# Editing a nanobody against a BolA family regulator

The target is a bacterial BolA family transcriptional regulator.

Target sequence: MLNHEVKQRIESGIQGAECLVSEFSGGNDHYSVVVIADAFDGQAALKRHRMIMELFQNEMNTGEVHALTIKTFTRQQWENEKQKMAAKPF

Starting nanobody binder, numbered sequentially along its chain: DVQLVESGGGLVQPGGSLRLSCAASGFTSSLIIMGWFRQAPGKEREFIGAIDRLFDAAYYAISERGRFTISRDNSKNTLYLQMNSLRPEDTAVYYCAATSEYLEIMYRPESYDYWGQGTLVTVSS

A model of the two together, with the target as the first chain:
């Protein structure tokens, strides 16, 4: 899949979501995604992960998506994470 | 500004191992991704892999899986490339690269803001 197709699938499938997509293999089949949505509030990490994985079930079965690495945040969690990173050396 | 300095290159026999280091200095807290590229004579720069500090994980180009390992040492602001089972085809200048931005495409050299000057690895009997 193309990066914008991955982004659109997630942002359409999860209410209010903002998605950052990174492709890293060169084969258009390995992605890391950051998904920011207040729809995740009150939900455990495993359930958040499943919500996103289910959006790509067909493409994972066909191998069109070979690997999907997922991080999920509420908007407050995302702001906190950005501050944590800015406070430390790499 | 960020400065990157690679070290550890040299001459090694086929089947041997090398560990490359990339020392980062300056505003390293601004960095999001650090990675390794290489360039063989007459070829374009080729992505090896990168570490994304948000995921705290290494990502690899599919062609280099199994022989190369990327790691970091936060206490020393240093990125490592462990290369095993080296072959003559691995002969190249190895570059460290970094960026302060989340990358849509990790394997494109033009996406990286900072580059070291490179360290030469020669694999020859």
């Amino acid at each position: 899949m193309l990066n914008h197709e991955v982004k659109q699938r997630i942002e359409s499938g999860i209410q209010g979501a903002e998605c950052l997509v990174s492709e890293f293999s060169g084969g258009n089949d390995h992605y890391s995604v950051v998904v920011i949505a207040d729809a995740f509030d009150g939900q455990a990490a495993l359930k958040r992960h499943r919500m996103i994985m289910e959006l790509f079930q067909n493409e994972m079965n066909t191998g069109e998506v070979h690997a999907l690495t997922i991080k999920t945040f509420t908007r407050q969690q995302w702001e906190n994470e950005k501050q944590k990173m800015a406070a430390k050396p790499f | 500004d960020v400065q990157l300095v690679e070290s550890g290159g040299g001459l090694v026999q086929p089947g041997g191992s090398l560990r490359l280091s990339c020392a980062a200095s300056g505003f390293t807290s601004s960095l999001i991704i650090m990675g390794w590229f290489r360039q063989a004579p007459g070829k374009e720069r080729e992505f090896i892999g990168a570490i994304d500090r948000l995921f705290d994980a290494a990502y690899y180009a599919i062609s280099e899986r199994g022989r190369f390992t990327i790691s970091r040492d936060n206490s020393k602001n240093t990125l490592y490339l462990q290369m095993n089972s080296l072959r003559p085809e691995d002969t190249a200048v190895y570059y460290c690269a970094a960026t302060s931005e989340y990358l849509e495409i990790m394997y494109r050299p033009e996406s990286y803001d900072y580059w070291g000057q490179g360290t030469l690895v020669t694999v020859s009997s």

All structures and binding outcomes here come from computer predictions, not from measurements.

## Round 1

Problem: The binder's Y59, in CDR2, rests against target F24. What follows from Y to V at position 59?

Solution: Predicted binding is improved, and the variant becomes the template for further edits. V59 still meets target F24, while binder R72 gains a hydrogen bond to the backbone of target F90 and binder Y102 loses contact with target V34. A compact nonpolar group may fit beside F24 more easily than a ring.

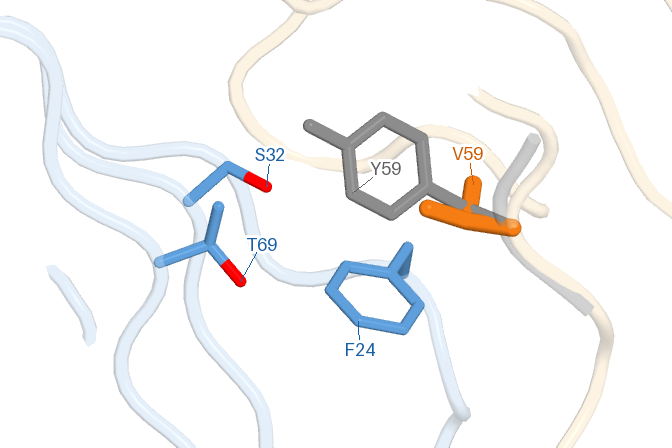
Y to V at position 59, with the old side chain gray, the new one orange, and target F24, S32 and T69 blue. In every panel, a dashed line is a polar contact in that particular model; the text goes by what most predictions agree on, which may be fewer bonds.

## Round 2

Problem: In CDR3, M106 touches target F24 and shares a backbone hydrogen bond with target E23. How does M to G at position 106 fare?

Solution: Computed binding goes up, and the edit is kept. Glycine preserves the backbone bond but gives up target F24, which binder I33 and F47 now reach. Removing the side chain probably lets F24 settle against them. Binder S29 also gains contact with target A86, while binder Y107 loses its hydrogen bond to E23.

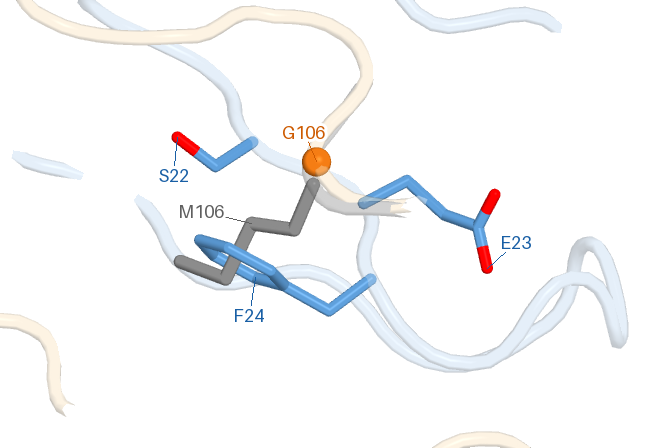
M to G at position 106, beside target S22, E23 and F24.

## Round 3

Problem: The binder's Y107, also in CDR3, lies against target E23, F24 and G26. What does Y to N at position 107 do?

Solution: Predicted binding is essentially unchanged, so the template keeps Y107. N107 touches target F24 and hydrogen-bonds to its backbone, which may offset the loss of the ring.

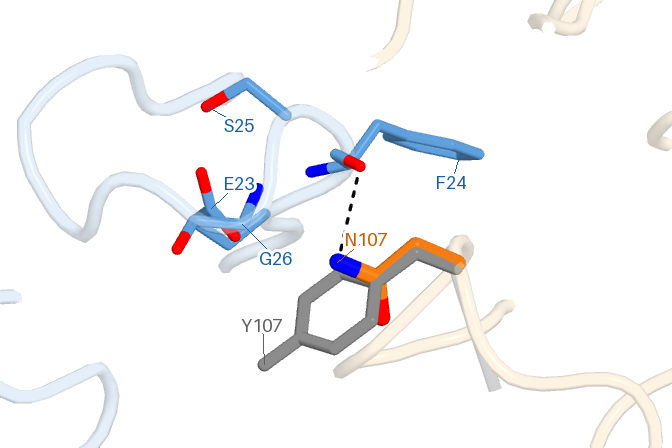
Y to N at position 107, with target E23, F24, S25 and G26.

## Round 4

Problem: R53 in CDR2 hydrogen-bonds to the backbone of target M85, K88 and P89, and leans on M85 and F90. What is the effect of R to S at position 53?

Solution: The modelled interaction gets weaker, and R53 stays. S53 has no lasting contact with the target, and new contacts from binder F27, S30 and N77 do not compensate. Serine is presumably too short to bridge several backbone carbonyls as arginine can.

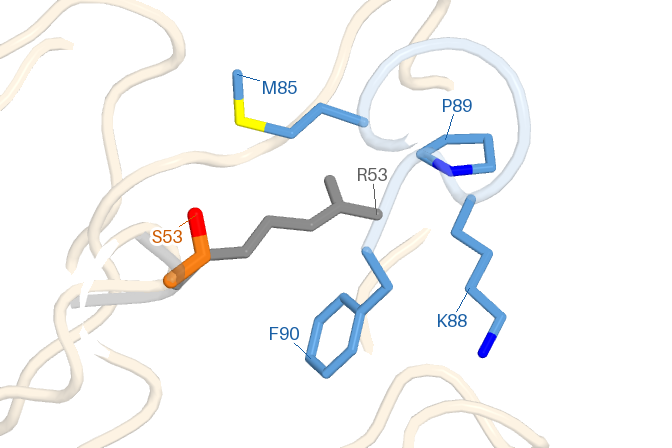
R to S at position 53, with target M85, K88, P89 and F90.

## Round 5

Problem: L54 in CDR2 contacts target V34, W78, E81 and M85. Y102 in CDR3 lies along target L20, V21, S22 and V34, hydrogen-bonding to S22. What happens with L to Q at position 54 plus Y to D at position 102?

Solution: The variant scores far below the template and is dropped. It cannot be placed reliably on the target, so its contacts are unknown. Polar and charged groups may suit these largely nonpolar patches poorly, but neither edit can be blamed alone.

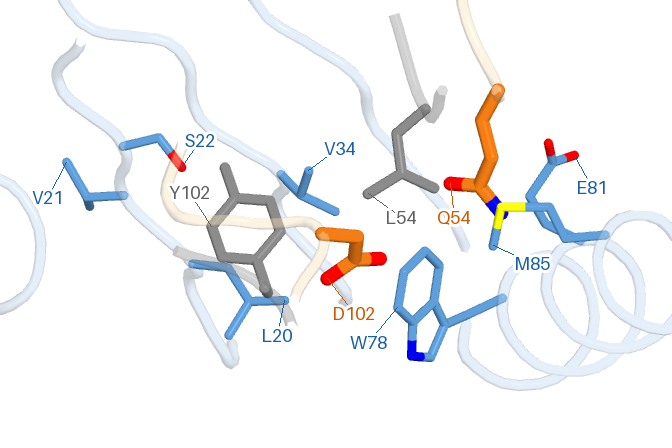
L to Q at position 54 and Y to D at position 102, overlaid on the template's pose near target L20, S22, V34, W78 and M85.

## Round 6

Problem: Binder V59 sits against target F24, which Y112 in CDR3 only grazes. How does V to G at position 59 with Y to L at position 112 compare?

Solution: The pair is predicted to bind worse, and neither edit is kept. G59 hardly reaches F24, and L112 makes no stable contact. Binder I33 also loses F24, and hydrogen bonds to target S22 and E23 disappear. Thinner packing around F24 is a plausible cause, though the two edits are not separated.

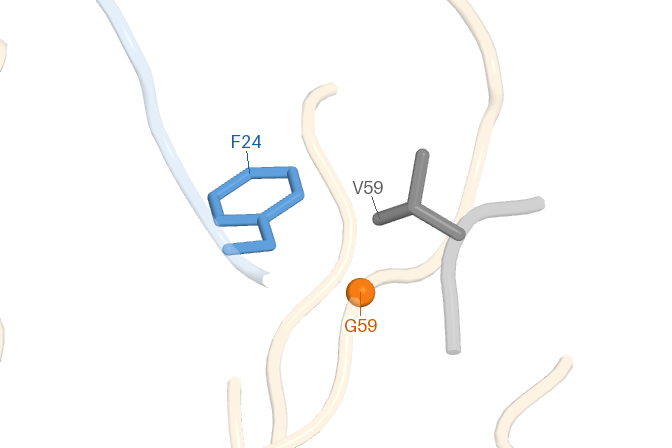
V to G at position 59, with target F24.

## Round 7

Problem: M34 in CDR1 touches target F90, while D52 in CDR2 just brushes target F24. What comes of M to W at position 34 together with D to F at position 52?

Solution: The modelled interaction gets stronger, and both edits enter the template. W34 holds target F90, and F52 meets target F24 and S32. F90 also gains a contact with binder I51 and a hydrogen bond from binder T28, while binder S29 loses target A86. Larger aromatic surfaces may enclose the target's phenylalanines better, but each edit's share is unknown.

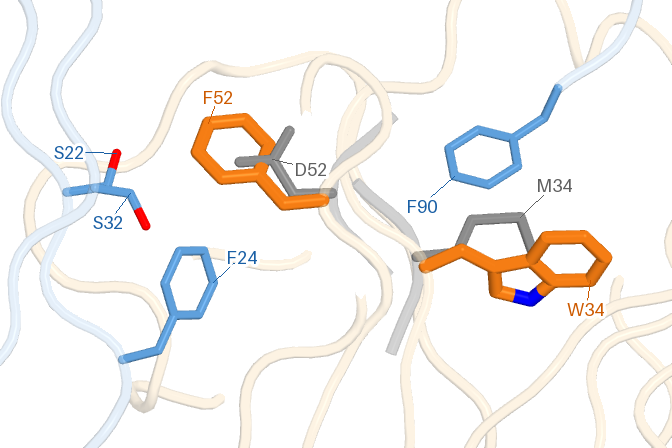
M to W at position 34 and D to F at position 52, with target S22, F24, S32 and F90.

## Round 8

Problem: In the updated template, Y107 contacts target F24 and G26. What does Y to N at position 107 do in this setting?

Solution: It scores about level with the template and is not adopted. N107 only skims target E23 through G26, suggesting that the ring's contacts contribute little.

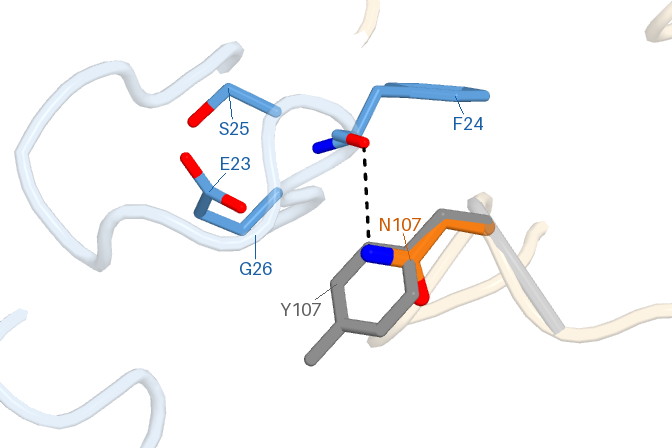
Y to N at position 107, beside target E23 through G26.

## Round 9

Problem: I32 in CDR1 makes only glancing contact with target F90. How does I to L at position 32 fare?

Solution: Computed binding holds steady, and I32 remains. L32 rests on target M85, but exchanging nonpolar side chains of equal size apparently matters little here.

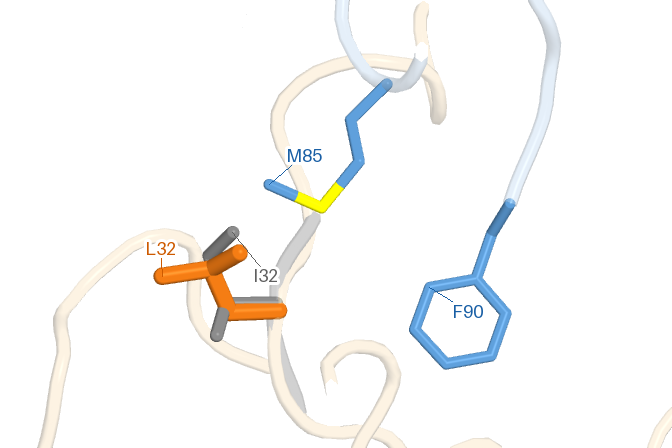
I to L at position 32, with target M85 and F90.

## Round 10

Problem: Binder Y102 now lies against target L20. What follows from Y to I at position 102?

Solution: The variant scores above the template and replaces it. I102 contacts target W78 instead of L20. A branched nonpolar side chain may fit against the tryptophan ring better than tyrosine fits its former site.

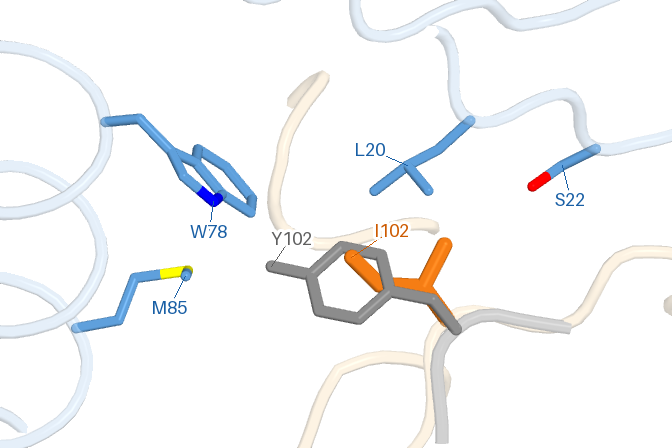
Y to I at position 102, with target L20, S22, W78 and M85.

## Round 11

Problem: I105 in CDR3 lightly brushes target N3 and E23. What is the effect of I to L at position 105?

Solution: Predicted binding is about the same, so the template stands. L105 is just as loosely engaged with these polar residues, which probably offer either side chain little.

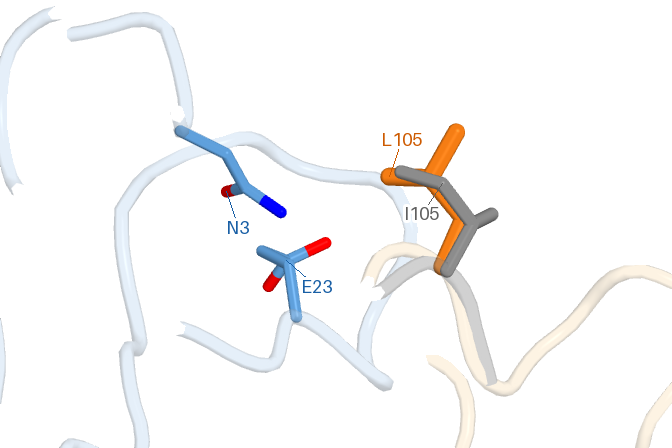
I to L at position 105, with target N3 and E23.

## Round 12

Problem: Binder I105 remains at the fringe of target N3 and E23. What about I to Y at position 105?

Solution: The variant is predicted to bind about equally well, and I105 stays. Y105 does settle against target N3, but the contact may be too peripheral to help.

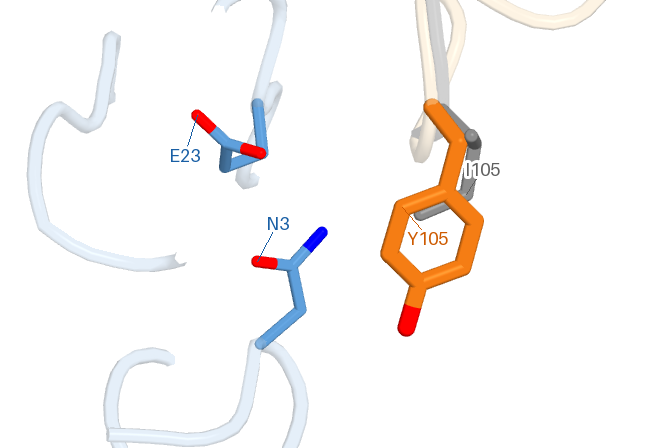
I to Y at position 105, beside target N3 and E23.

## Round 13

Problem: S29 in CDR1 again touches target A86 in the current template. What does S to E at position 29 do?

Solution: The modelled interaction stays similar in strength, and the edit is set aside. E29 contacts target K88 and P89 in place of A86, seemingly an even trade despite the nearby positive charge.

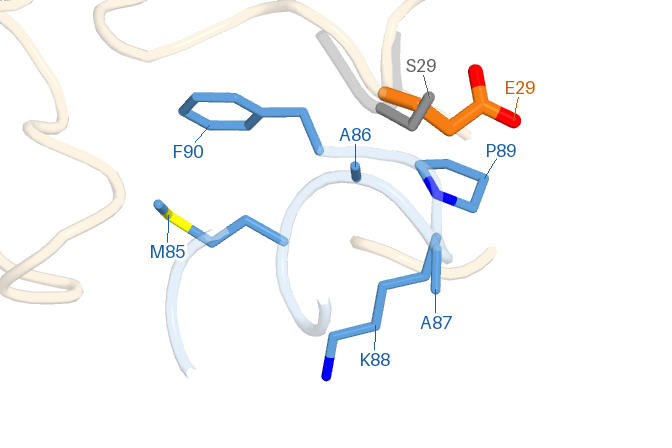
S to E at position 29, with target M85 through F90.

## Round 14

Problem: F55 in CDR2 covers target strand residues S32, V33, V34, T69, I70 and K71, while binder Y112 grazes target F24. What happens with F to V at position 55 plus Y to L at position 112?

Solution: Predicted binding is greatly reduced, and both edits are discarded. No dependable bound structure emerges. Valine probably cannot span both strands as phenylalanine does, although the edit at 112, shared with round 6, may also contribute.

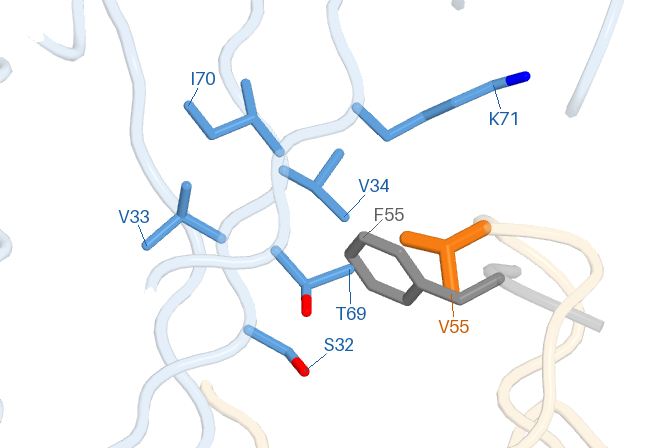
F to V at position 55, with target S32, V33, V34, T69, I70 and K71.

## Round 15

Problem: Binder S29 rests on target A86. How does S to L at position 29 compare?

Solution: Computed binding goes down, so S29 is retained. L29 scarcely reaches target P89, and binder T28 loses a hydrogen bond to target F90, although binder S30, L31 and L54 gain contacts. Since glutamate is tolerated, the trouble may be leucine's branched, nonpolar character more than size alone.

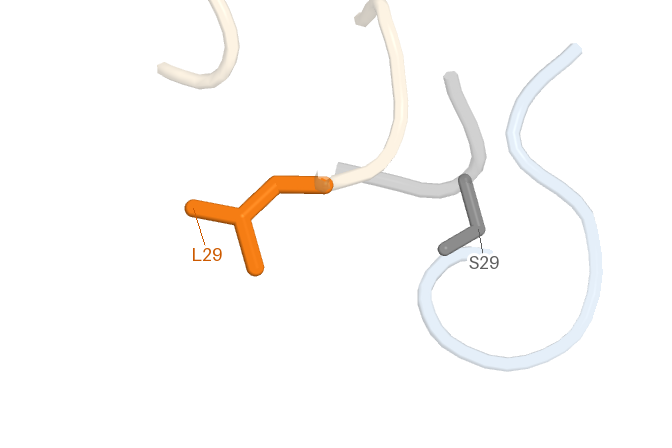
S to L at position 29, with the old binder overlaid on the new pose and no target residue near enough to draw.

## Round 16

Problem: Binder V59 contacts target F24. What comes of V to A at position 59?

Solution: The variant scores roughly even with the template, which keeps V59. A59 still touches F24, so a methyl group appears sufficient here.

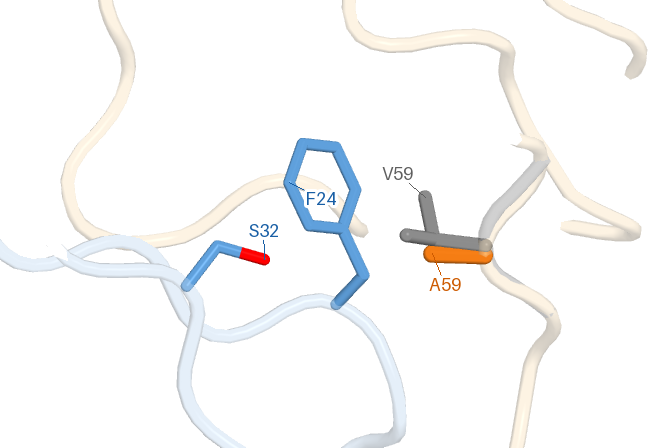
V to A at position 59, with target F24 and S32.

## Round 17

Problem: In CDR1, S29 touches target A86, and I32 now sits against target M85. What follows from S to F at position 29 with I to G at position 32?

Solution: The variant is predicted to bind far worse and is rejected. Its placement is too uncertain to assign contacts. A bulky nonpolar residue at 29 could disturb the loop, and glycine at 32 could remove packing and add flexibility, but these effects cannot be told apart.

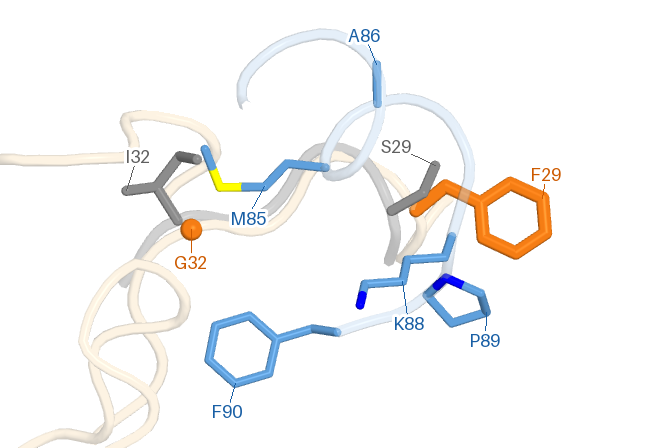
S to F at position 29 and I to G at position 32, with target M85, A86, K88, P89 and F90.

## The resulting design

The best design is the template from round 10. It carries Y to V at position 59, M to G at position 106, M to W at position 34, D to F at position 52 and Y to I at position 102. It is predicted to bind far better than the starting nanobody, and its interface is modelled with confidence.

Final sequence: DVQLVESGGGLVQPGGSLRLSCAASGFTSSLIIWGWFRQAPGKEREFIGAIFRLFDAAVYAISERGRFTISRDNSKNTLYLQMNSLRPEDTAVYYCAATSEILEIGYRPESYDYWGQGTLVTVSS

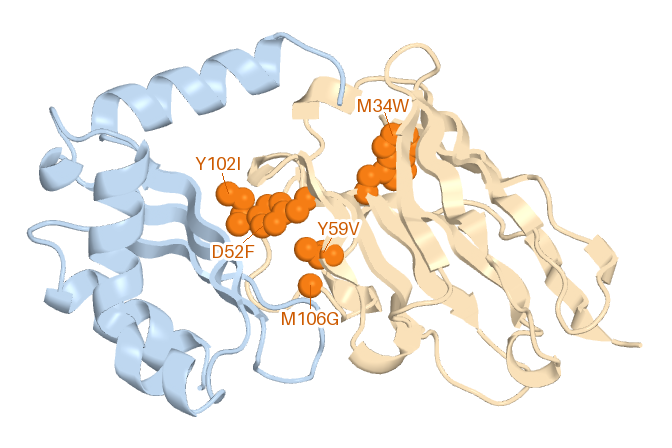
The whole final complex, with the target pale blue, the binder pale orange, and side chains that differ from the start as orange spheres.

## What this target wants from a binder

The predictions favor nonpolar enclosure of two target phenylalanines. Target F24 is surrounded by binder I33, F47, F52, V59 and Y107, with valine or alanine suitable at 59 and glycine preferred to methionine at 106. Target F90 meets binder L31, W34, I51 and R72, while the long, hydrogen-bonding binder R53 holds the neighboring target backbone.

The favored design also places aromatic F55 across the target's strands and aliphatic L54 and I102 against target W78. Backbone hydrogen bonds from binder L103, E104 and G106 secure target S22 and E23. Binder positions 105 and 107 tolerate the alternatives tried without predicted gain.

The predictions argue against serine at binder position 53 and bulky nonpolar residues at 29. With less certainty, because the evidence comes from paired edits, they also discourage polar or charged replacements at 54 and 102, a smaller side chain at 55, glycine at 32 or 59, and leucine at 112.